# Varying a nanobody against an Asgard DUF5678 protein

The surface covered by this nanobody lay in the C-terminal half of a DUF5678 domain-containing protein from the Asgard group. There a helix bearing charged and aliphatic side chains sat alongside a largely hydrophobic strand.

Target sequence: MSVLIKNVKKELYARFKAKAAMKGLKLSEAFEEAMIKWINEDSPQTEEDKERALNNATLRRIRAELIKEHENEWVVISSGKLIGIYTDRERAIKAIRENNLEGKCNIVTPVKPLRRKVSIRYRRKE

Starting nanobody: EVQLVESGGGVVQPGGSLRLSCVASRIDSGYNVMAWYRQTPGNQRDWLATIGVTGTTKYADSVKGRFTVSRDNAKNTVYLQMNSLRPEDTALYYCRDLNYFYWGQGTLVTVSS

All structures and binding effects here were computed, and only experiments could confirm them. Numbering runs sequentially along each chain, without an antibody scheme. Each variant was built on the running best and compared with it.

## G52→S

Binder G52, in CDR2, only grazed target I83. Serine outperformed it in silico and was carried forward. The new hydroxyl hydrogen-bonded to the backbone of target I85, while binder R96 gained packing against target E65. That bond may have helped, but so might simply replacing a flexible glycine with a small side chain.

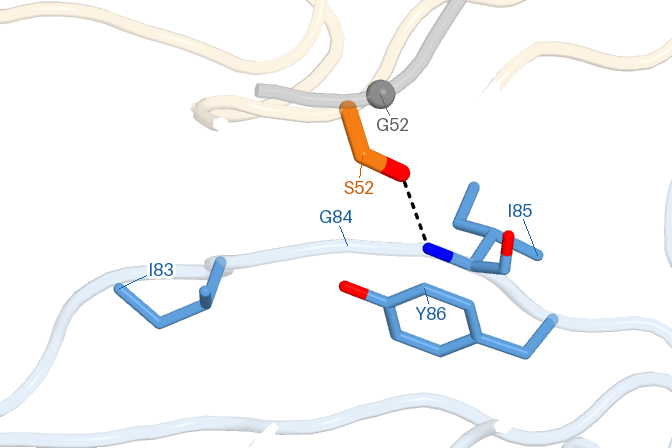
G52→S beside target I83, G84, I85 and Y86, with the old side chain gray, the new one orange and target residues blue. These views use one predicted model apiece and draw its polar contacts as dashes; the text goes by what most predictions agree on, which may be fewer bonds.

## F101→G

In CDR3, binder F101 rested against I62, E65 and L66 on the target helix. Glycine was predicted to be severely damaging, and no reliable binding pose emerged. Removing the ring probably stripped a hydrophobic anchor from the helix.

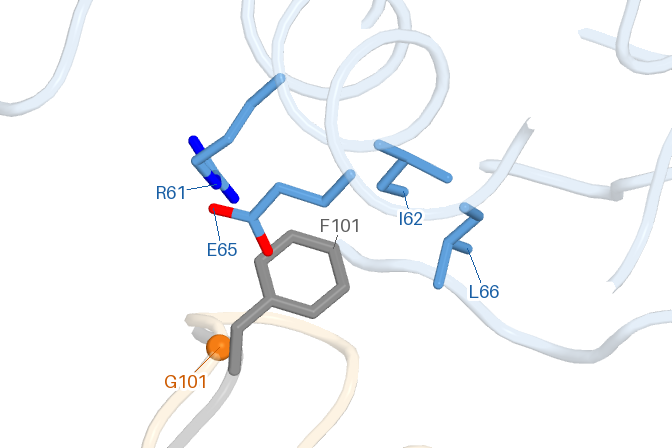
F101→G with target R61, I62, E65 and L66.

## T50→L

Binder T50, in CDR2, touched target H70 and hydrogen-bonded to it. Leucine was predicted to boost binding and joined the running best. It packed against target I85 instead. Binder K58 gained a hydrogen bond to target T87 but lost packing on E73, and binder Y37 lost its bond to target E69. Covering the nonpolar I85 apparently outweighed these losses.

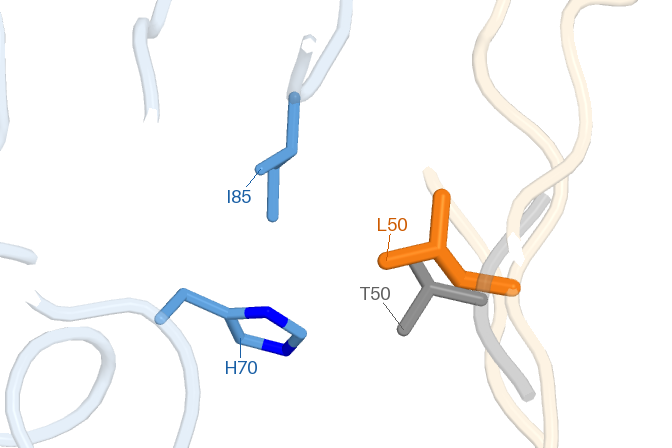
T50→L with target H70 and I85.

## K58→L

Binder K58, also in CDR2, formed a salt bridge with target E73, lay against I85 and hydrogen-bonded to T87. The leucine variant outperformed the running best in silico and replaced it. L58 packed on target I85 and Y86, although binder V33 and F101 lost contact with target I83 and L66, respectively. Exposed salt bridges compete with water, so hydrophobic packing may have been worth more here.

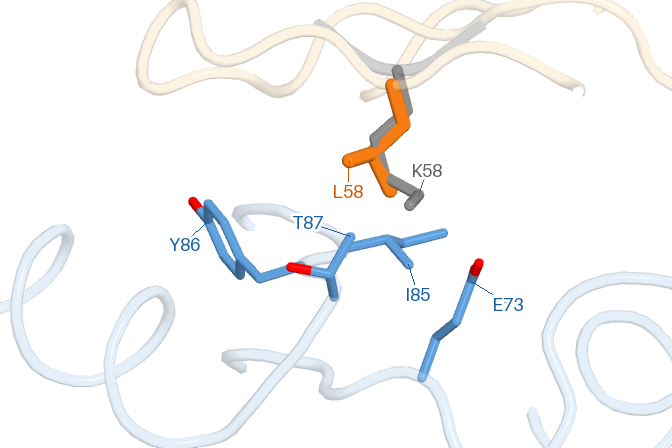
K58→L with target E73, I85, Y86 and T87.

## R96→Q + F101→Y

Binder R96, in CDR3, packed on target E65 and formed a salt bridge with it, while binder F101 touched target I62 and E65. Together the substitutions were predicted to diminish binding sharply, leaving no credible pose. Glutamine removed a charge and tyrosine brought a hydroxyl to a partly nonpolar patch; either could have been responsible.

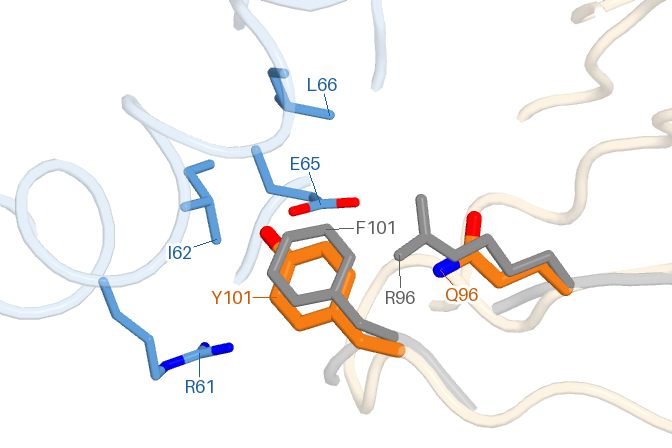
R96→Q + F101→Y laid onto the earlier design's pose, with target R61, I62, E65 and L66.

## N99→K + F101→L

Binder N99, in CDR3, hydrogen-bonded through its backbone to target R61 and also bonded to the backbone of target L82. Binder F101 lay on target I62 and E65. This variant underperformed badly in silico and could not be placed with confidence. Lysine may have disrupted the bonding, or leucine may have covered the helix poorly.

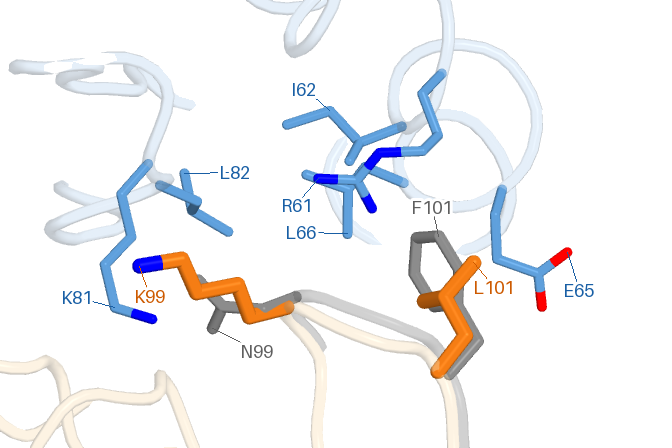
N99→K + F101→L laid onto the earlier design's pose, with target R61, I62, E65, L66, K81 and L82.

## T56→V

Binder T56, in CDR2, leaned on target Y86. Valine was predicted to be tolerated, without benefit, so threonine stayed. The similarly shaped valine kept that contact, suggesting that the hydroxyl mattered little. Binder F101 regained target L66 as binder L98 lost it.

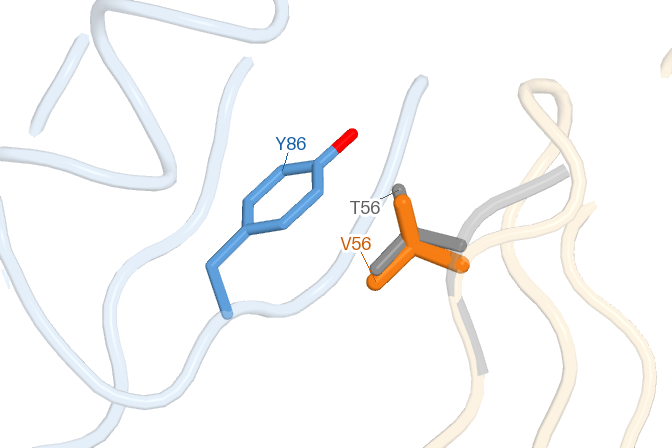
T56→V with target Y86.

## V53→L

Binder V53, in CDR2, packed against target I83 and shared a backbone-to-backbone hydrogen bond with it. Leucine left predicted binding essentially unchanged and was not kept. The backbone bond survived but the packing did not. New contacts of binder N99 with target L82 and binder F101 with target L66 may have compensated.

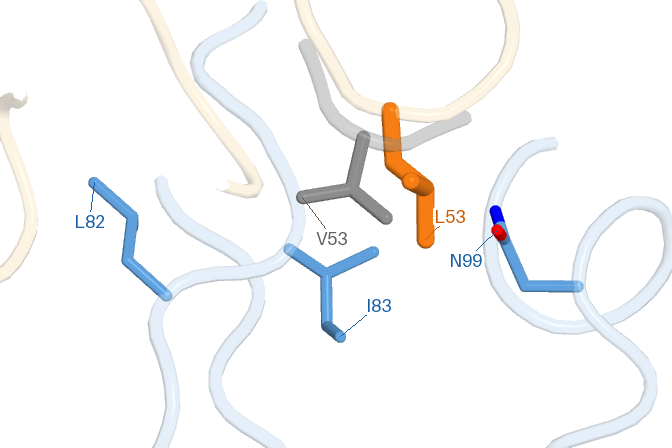
V53→L with target L82, I83 and N99.

## V53→Y + L58→Y

Binder V53 held target I83, and binder L58 covered target I85 and Y86. The two tyrosines were predicted to be highly damaging. Y53 lost the backbone bond and scarcely reached target I83 and N99. Y58 shifted to target E73 and T87, hydrogen-bonding to E73, and binder Y31 and N32 lost their bonds to target K81. The bulky rings probably displaced the binder from the strand, though neither was tested alone.

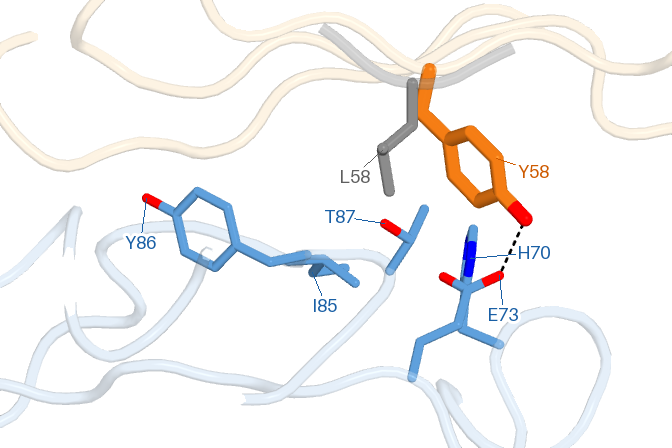
L58→Y with target H70, E73, I85, Y86 and T87.

## T54→S + F101→K

Binder T54, in CDR2, hydrogen-bonded to target Y86 and touched target N99, while binder F101 sat on target I62 and E65. Predicted binding fell steeply with this pair. S54 barely met the target, K101 found no stable partner, and binder S52, L58 and R96 all lost packing. Given the glycine result at position 101, losing the ring was the likelier cause, but it was not isolated.

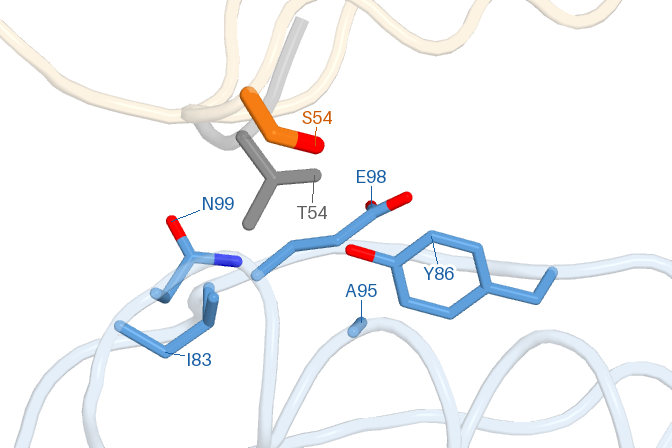
T54→S with target I83, Y86, A95, E98 and N99.

## S52→A + Y100→W

Binder S52 packed on target G84 and bonded to the backbone of I85; binder Y100, in CDR3, lay against target R61. The variant underperformed in silico and was set aside. A52 lost the bond and only brushed the strand, whereas W100 still packed on R61. The missing hydroxyl, the larger ring or both could have carried the cost.

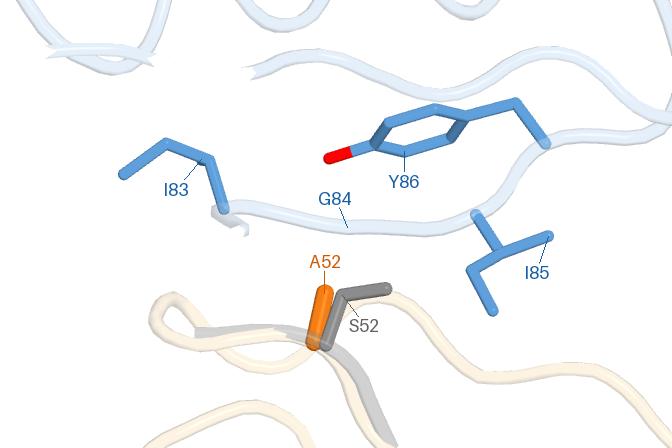
S52→A with target I83, G84, I85 and Y86.

## R96→G

Binder R96 met target E65 through both packing and a salt bridge. Glycine was predicted to diminish binding greatly. It made no lasting contact, and binder S52, T54 and L58 lost contacts along the target strand. New links, including a salt bridge from binder R45 to target E69, did not make up for this. The arginine probably helped position the whole interface.

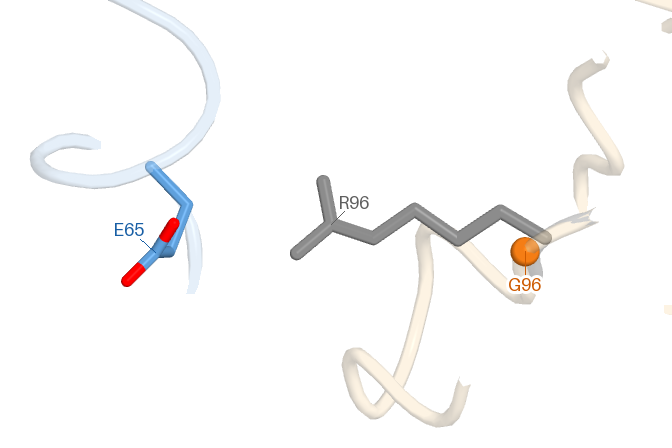
R96→G with target E65.

## V53→I + T54→G

Binder V53 packed on target I83 and bonded to its backbone, while binder T54 contacted target Y86 and N99. This combination was predicted to be advantageous and became the running best. I53 kept both interactions with I83 and also reached target K81. G54 gave up the bond to Y86, and binder F101 regained target L66. Isoleucine's extra carbon may have improved packing, or glycine may have let the loop settle; the credit could not be divided.

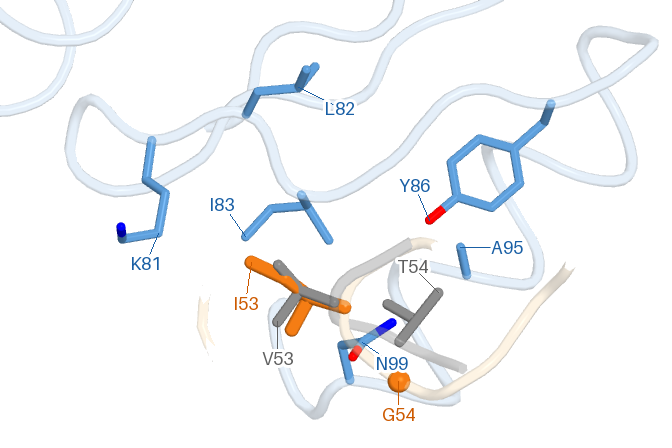
V53→I + T54→G with target K81, L82, I83, Y86, A95 and N99.

## F101→G

Binder F101 now spanned target I62, E65 and L66. In this background too, glycine underperformed drastically in silico and gave no dependable pose. The CDR2 gains apparently could not replace the ring's grip on the helix.

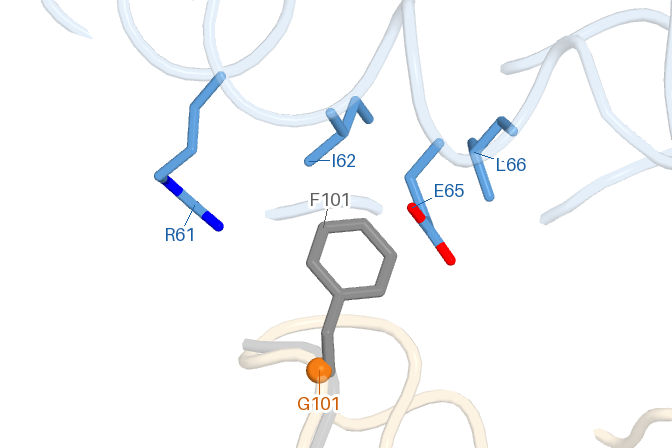
F101→G laid onto the earlier design's pose, with target R61, I62, E65 and L66.

## Y100→E

Binder Y100 packed against target R61. Glutamate was predicted to be about neutral, and tyrosine was retained. E100 formed a salt bridge with R61, while binder F101 lost target L66. Arginine can pair with either an aromatic ring or a carboxylate, so one interaction plausibly stood in for the other.

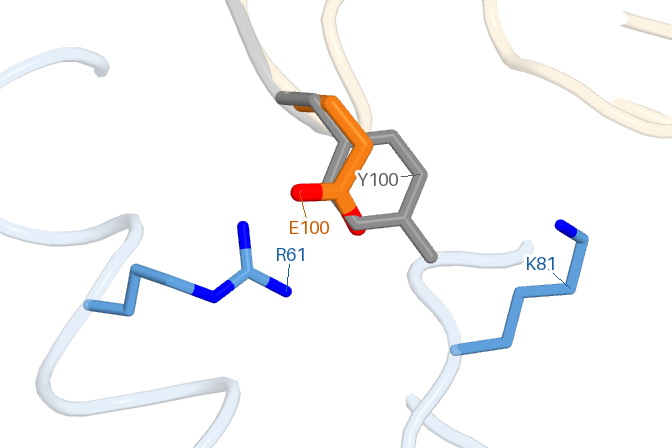
Y100→E with target R61 and K81.

## S52→A

Binder S52 touched target G84 and Y86 and bonded to the backbone of I85. Alone, alanine was predicted to be tolerated, with no gain, so serine remained. A52 kept the Y86 contact, and binder V33 picked up target I83. The hydrogen bond thus seemed dispensable. This cast suspicion on tryptophan in S52→A + Y100→W, although the background had since changed.

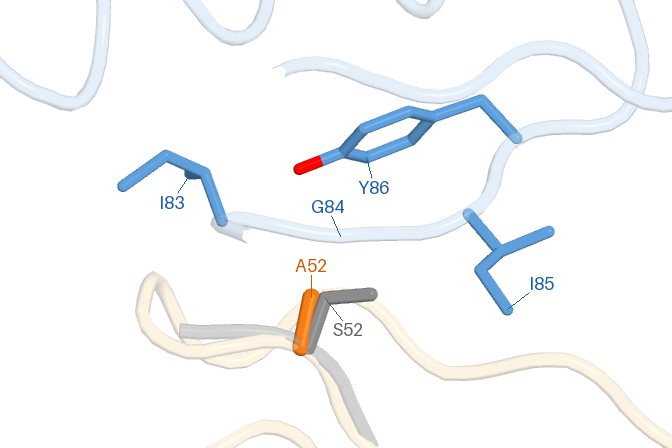
S52→A with target I83, G84, I85 and Y86.

## S52→Y

The same binder serine sat close against target G84, I85 and Y86. For tyrosine, the prediction was a major loss of binding, with no convincing pose. A site that accepted serine or alanine probably had no room for a ring.

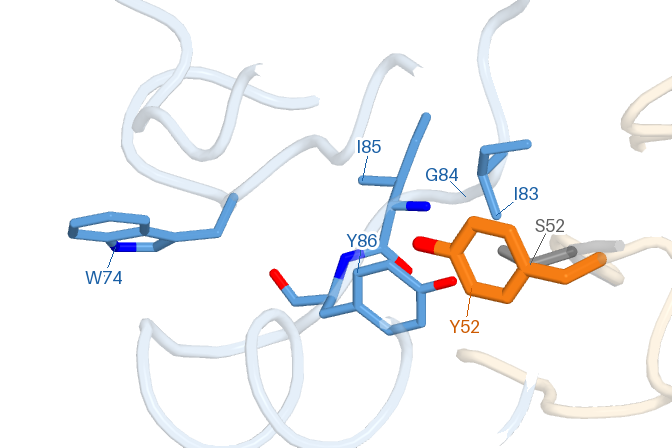
S52→Y laid onto the earlier design's pose, with target W74, I83, G84, I85 and Y86.

## The resulting design

The best design overall carried T50→L + G52→S + V53→I + T54→G + K58→L, all in CDR2. It far outperformed the starting nanobody in silico, and its interface was predicted with confidence.

Final nanobody: EVQLVESGGGVVQPGGSLRLSCVASRIDSGYNVMAWYRQTPGNQRDWLALISIGGTTLYADSVKGRFTVSRDNAKNTVYLQMNSLRPEDTALYYCRDLNYFYWGQGTLVTVSS

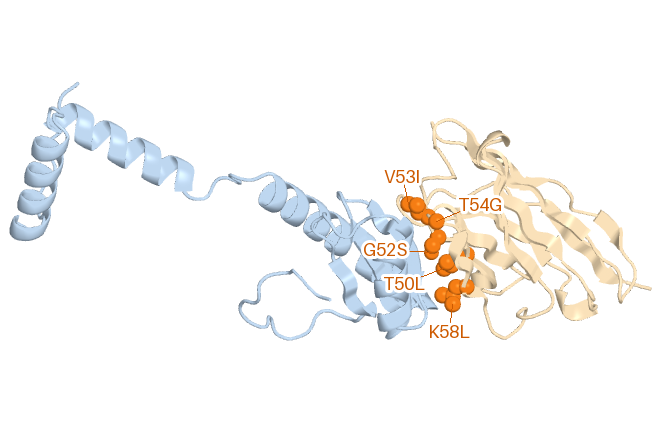
The whole final complex, with the target pale blue, the binder pale orange and side chains that differ from the start as orange spheres.

## What this target wants from a binder

On the target helix, the predictions favored keeping binder R96 paired with target E65, and binder F101 over target I62, E65 and L66. Removing either side chain was very costly, and every variant that altered either one fared poorly. Binder position 100 accepted tyrosine or glutamate opposite target R61.

On the target strand, they favored leucines at binder positions 50 and 58 to cover target I85, even at the expense of polar contacts. Binder position 52 suited serine or alanine, and position 56 threonine or valine. Binder position 53 suited an aliphatic residue that preserved the backbone bond to target I83, with the best result from isoleucine alongside G54. The predictions argued against crowding this strand with tyrosine, whether at position 52 or at 53 and 58 together.